The site on this Leptospira formyl transferase domain protein posed a problem of mixed chemistry. Much of it was built from loops, where aromatic and aliphatic side chains lay among charges of both signs and exposed backbone groups. A nanobody had to cover the greasy patches without burying polar atoms that had no partner. All structures and binding effects described here were computed, and nothing was measured.

Target sequence: MSKPKIIILTSRKWNEWIANDSEIRNISEPKLIASIEEFKLEALVEFEPEFIFVPHWSFVIPGAIFSKFRTVIFHMTDLPYGRGGSPLQNLIQRGQAKTKISAIECGEGLDTGAVYCKQDLDLYGSAEEIFLRASKVIRSMIVKILVERMEPIPQRGEVTEFKRRKPDESDLTGKKWENGTELYDFIRMLDAPGYPKAFIDLGEFRIELSEVFIKQEGLKGTFEIRKKIL

Starting nanobody: QVQLQESGGGLVQAGGSLRLSCAASGFPVRYADMGWYRQAPGKEREFVAAILFDGDTYYADSVKGRFTISRDNAKNTVYLQMNSLKPEDTAVYYCAALGLDDWDGYAYWGQGTQVTVSS

Residues were numbered sequentially along each chain, without an antibody numbering scheme. In each round, the parent sequence was the best design up to that point.

## Round 1: D33→S

The first mutation, D33→S, replaced a CDR1 carboxylate with a small hydroxyl group. The starting nanobody could not be placed reliably on the target, so D33 had no assignable partners. Predicted binding was reduced. The variant's placement was also uncertain, which left the loss unexplained, and D33 was kept.

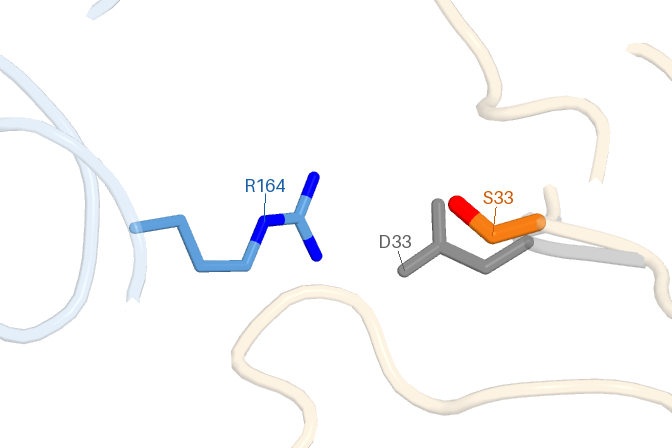
The D33→S site is shown with target R164, with the old side chain in gray, the new one in orange and the target in blue. The close-ups each come from a single predicted structure, whose polar contacts are dashed; the discussion ignores those that don't recur across predictions.

## Round 2: L52→H/Y59→K

L52→H/Y59→K made two CDR2 positions more polar, neither of which had known contacts. The pair was predicted to be deleterious and was dropped. No dependable binding geometry emerged, and the effect could not be assigned to either mutation.

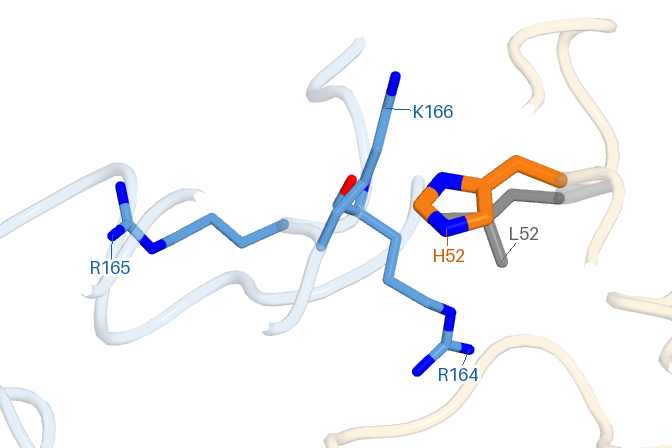
L52→H is shown with target R164, R165 and K166, with the parent overlaid on the variant's pose.

## Round 3: Y31→T/F53→Q

Y31→T/F53→Q removed one aromatic ring from CDR1 and another from CDR2, both still without defined partners. Predicted affinity decreased, and the starting design remained the parent sequence. Loss of hydrophobic surface was a possible cause, but the modelled complex was too uncertain to confirm it.

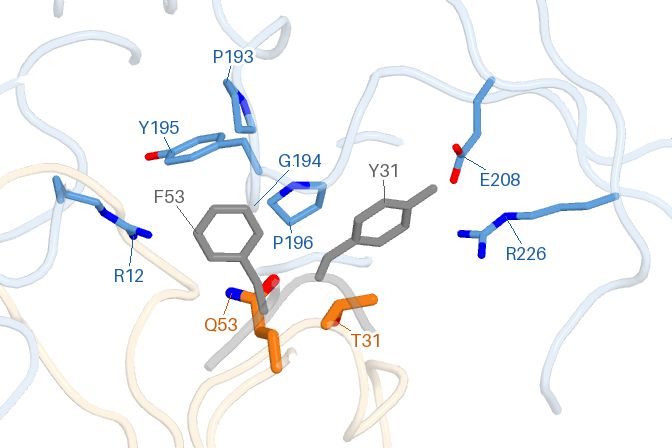
Y31→T/F53→Q is shown with target R12, P193 to P196, E208 and R226.

## Round 4: P28→T

P28→T replaced a CDR1 proline whose position relative to the target was unresolved. Predicted binding was greatly improved, and the variant became the parent sequence. The nanobody now adopted a credible pose, although T28 only grazed target P167. So slight a contact was unlikely to explain the gain. Proline restricts the backbone and lacks an amide hydrogen, so its removal may have let CDR1 take a more suitable shape.

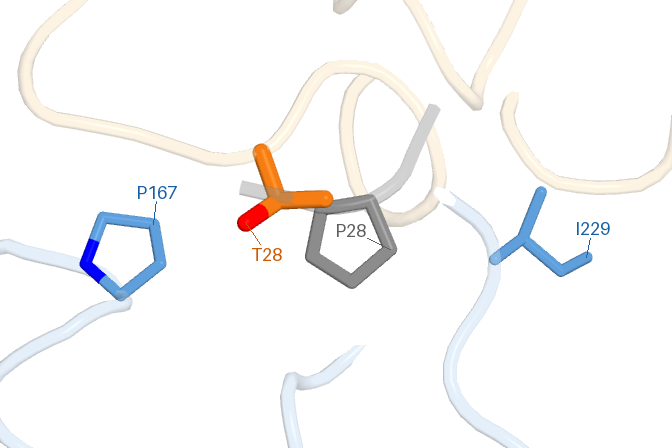
P28→T is shown with target P167 and I229.

## Round 5: T28→V/Y31→F

T28→V/Y31→F took away two hydroxyl groups. T28 had brushed target P167, while Y31 had rested against target Y195 and P196 and hydrogen-bonded to target E208. The change was predicted to be neutral and was not adopted. V28 lightly touched target P167 and P196, and F31 lay against target G194, Y195 and P196 without the hydrogen bond. This suggested that neither hydroxyl was essential, and that round 4 owed more to losing proline than to gaining threonine.

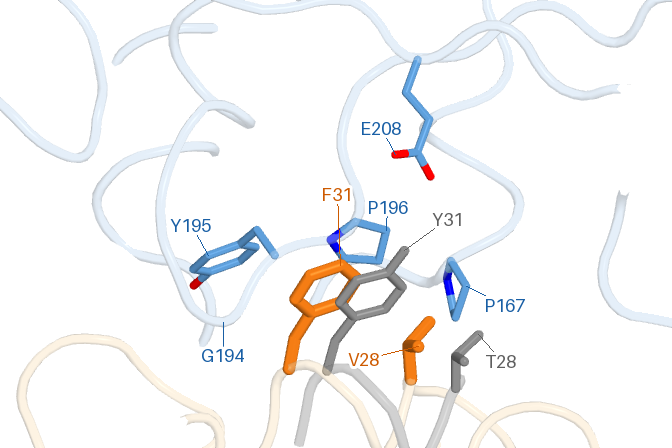
T28→V/Y31→F is shown with target P167, G194 to P196 and E208.

## Round 6: A50→G/D102→N

A50→G/D102→N trimmed a methyl group from CDR2 and removed a charge from CDR3. A50 had leaned on target F59, and D102 had contacted target Y195 and made a backbone hydrogen bond to target H56. Predicted affinity increased, so both mutations were carried forward. G50 scarcely reached target F59, and N102 now lay against target F131. A neutral amide may have been easier to bury than a carboxylate, but the glycine could equally have been responsible.

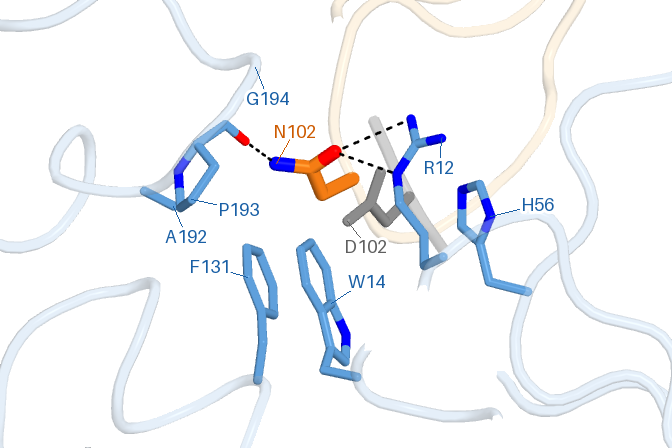
D102→N is shown with target residues including R12, W14, H56 and F131.

## Round 7: G50→L/Y106→W

G50→L/Y106→W added bulk at two positions. G50 had sat at the edge of target F59, and Y106 in CDR3 had covered target L110. The pair was predicted to be very harmful and was discarded. The complex lost its well-defined arrangement, perhaps because at least one of the larger side chains did not fit.

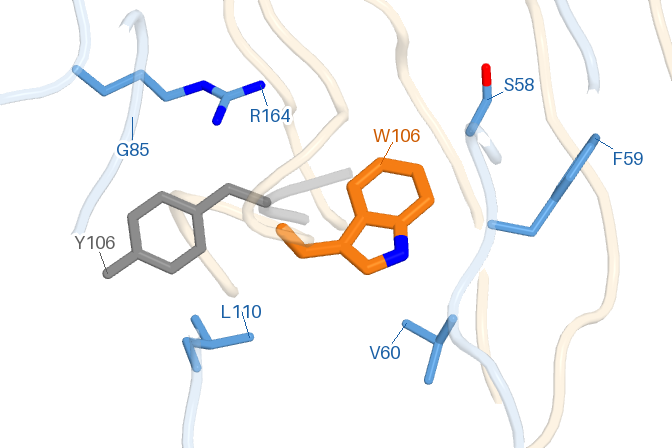
Y106→W is shown with target S58 to V60, G85, L110 and R164.

## Round 8: L98→K

L98→K put a charge on a CDR3 side chain that had nestled against target S58 and F59. Predicted binding was sharply reduced, and leucine stayed. The variant had no trustworthy pose. Lysine probably could not replace the branched hydrocarbon beside the phenyl ring, since burying its ammonium group would cost hydration.

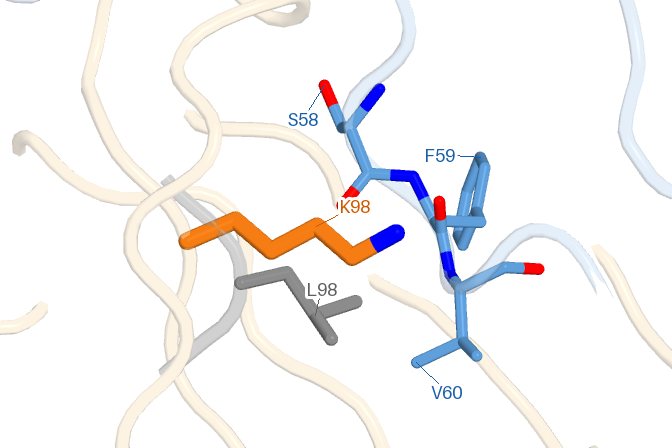
L98→K is overlaid on the parent's pose beside target S58, F59 and V60.

## Round 9: D104→S

D104→S shortened and neutralized a CDR3 residue that had made only glancing contact with target H56. It was predicted to be strongly beneficial and entered the parent sequence. S104 settled against target W57 and hydrogen-bonded to its backbone, while the neighbouring binder residue W103 gained a hydrogen bond to the backbone of target G84. The small hydroxyl apparently suited a spot where a carboxylate was costly to desolvate, allowing the loop to sit more snugly.

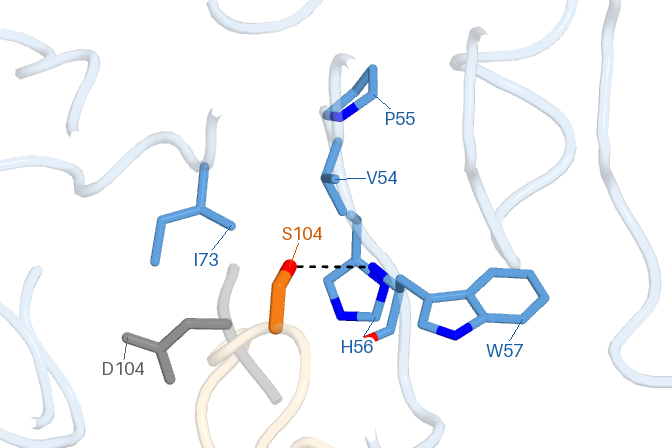
D104→S is shown with target V54 to W57 and I73, with the parent overlaid on the variant's pose.

## Round 10: N102→D

N102→D restored the original acid where asparagine had been touching target H56 and F131. Predicted binding was essentially unchanged, and N102 was retained. D102 formed a hydrogen bond to target Y195, which may have offset the cost of its charge. The gain in round 6 could therefore have come from G50, or neutralizing position 102 may have mattered only while the binder still carried D104.

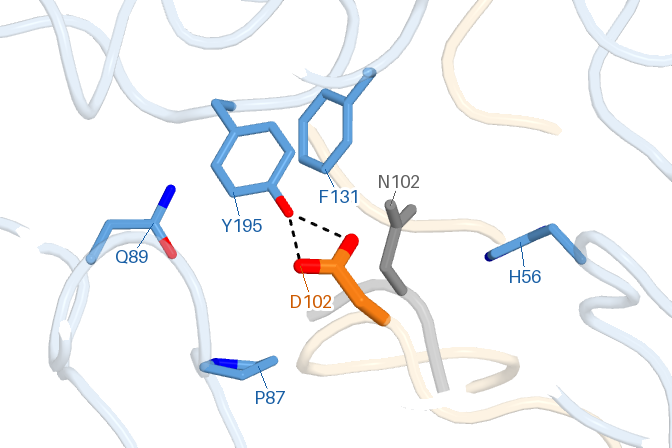
N102→D is shown with target H56, P87, Q89, F131 and Y195.

## Round 11: G26→Y

G26→Y placed a large ring on a CDR1 residue whose backbone had hydrogen-bonded to target R164. The mutation was predicted to be harmless but offered no advantage, so glycine remained. Y26 kept the same bond, and binder L100 picked up a contact with target R164. An interaction made through the main chain seemed indifferent to the side chain.

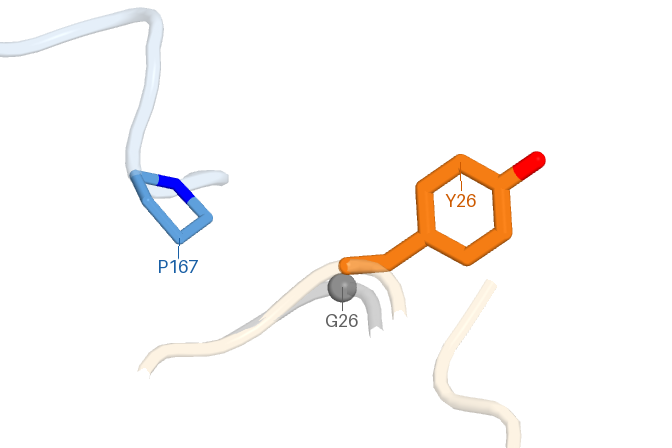
G26→Y is shown with target P167.

## Round 12: Y58→H

Y58→H altered a CDR2 ring that had spanned target S35, I36, E37 and F59. Predicted affinity held about level, and the parent sequence stood. H58 lost touch with target S35 but kept the other three contacts and hydrogen-bonded to target E37. Meanwhile, binder K64 lost its salt bridge to that glutamate, so gains and losses may have cancelled.

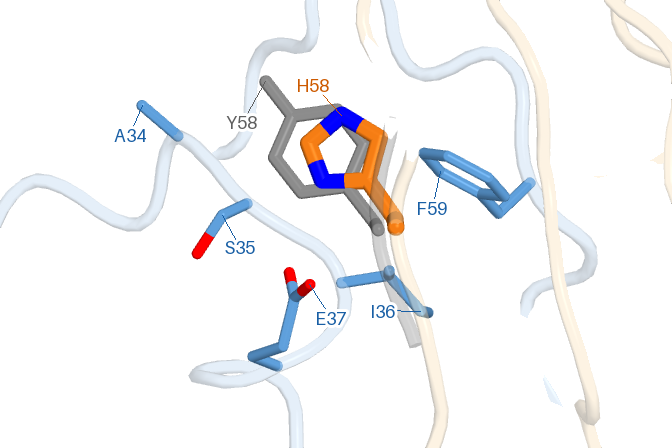
Y58→H is shown with target A34 to E37 and F59.

## Round 13: R30→V/W103→S

R30→V/W103→S changed both CDR1 and CDR3. R30 had sat near another positive charge, target R226. W103 had lain across target G84, G85 and L110, with a hydrogen bond to the backbone of the first. Together the mutations were predicted to be neutral, and neither was kept.

V30 had no consistent partner, and S103 only skimmed target W57 and L110. Binder L100 gained a contact with target R164, while binder Y31 lost its bond to target E208. Relief of repulsion might have balanced the lost tryptophan packing, or both positions might have mattered little.

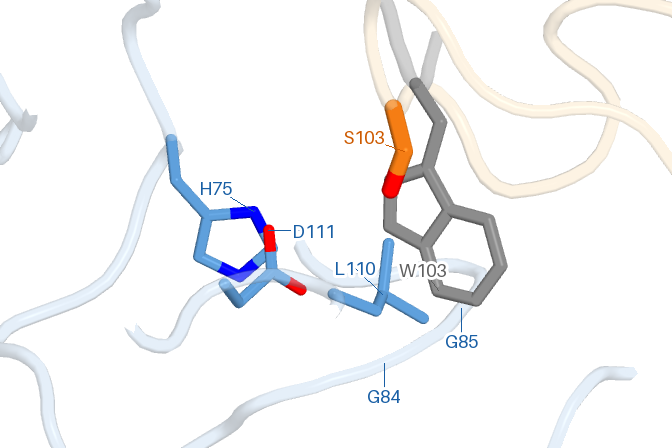
W103→S is shown with target H75, G84, G85, L110 and D111.

## Round 14: L52→Y/F53→Y

L52→Y/F53→Y introduced adjacent tyrosines into CDR2. L52 had contacted target F59, and F53 had rested on target R12, P193 and G194. Predicted affinity decreased steeply, and the pair was rejected. Both tyrosines kept the earlier partners, and Y52 also reached target S11, so the contacts did not explain the loss. Crowding or a buried, unpaired hydroxyl was possible at either position.

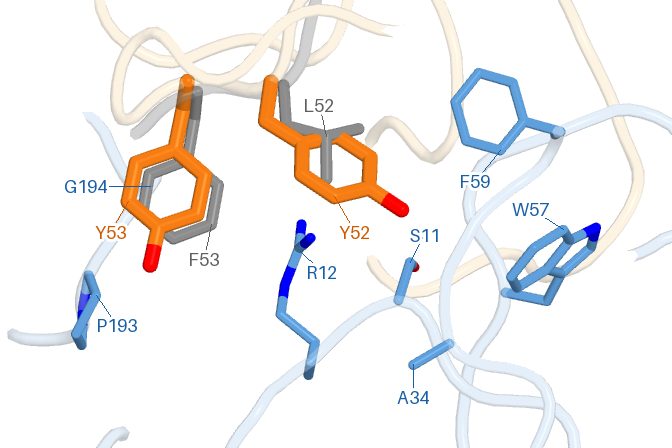
L52→Y/F53→Y is shown with target residues including S11, R12, F59, P193 and G194.

## What the predictions favored

The best design was the one from round 9, carrying P28→T/A50→G/D102→N/D104→S. Its predicted binding was greatly improved over the start, and its interface was modelled with confidence.

Final nanobody: QVQLQESGGGLVQAGGSLRLSCAASGFTVRYADMGWYRQAPGKEREFVAGILFDGDTYYADSVKGRFTISRDNAKNTVYLQMNSLKPEDTAVYYCAALGLDNWSGYAYWGQGTQVTVSS

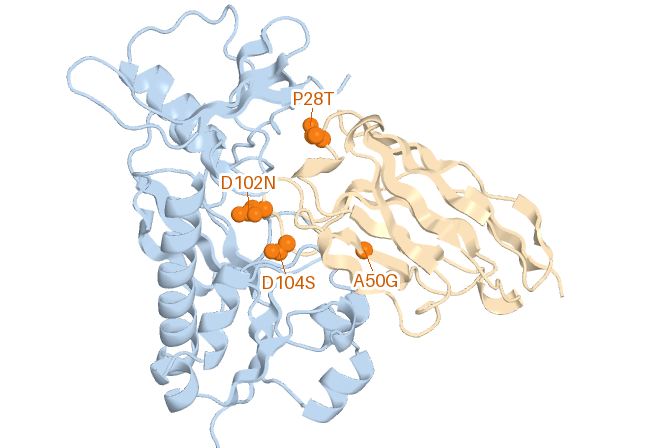
The final complex is shown with the target in pale blue, the binder in pale orange and the side chains that differ from the start as orange spheres.

The modelled interface centred on the target loop from W57 to I61. Binder F47, L52, Y58 and L98 gathered around target F59, while framework Y37 and W109 covered target V60. Binder G99, S104 and G105 hydrogen-bonded to that loop's backbone. To one side, the rings of binder Y31 and F53 lay along target P193 to P196. Salt bridges joined binder D33, D61, K64 and D101 to target R12, K40, E37 and R164, respectively, though of these only D33 was mutated.

On the binder, the predictions favored a small, uncharged hydrogen-bonding residue at 104, threonine or valine over proline at 28, a hydrophobic side chain at 98 and, less certainly, an acid at 33. They tolerated tyrosine at 26, phenylalanine at 31, histidine at 58 and either amide or acid at 102. They most clearly disfavored lysine at 98 and aspartate at 104. With blame unresolved within each pair, they also argued against enlarging 50 and 106 together, removing the rings at 31 and 53, making 52 and 59 more polar, or placing tyrosines at both 52 and 53.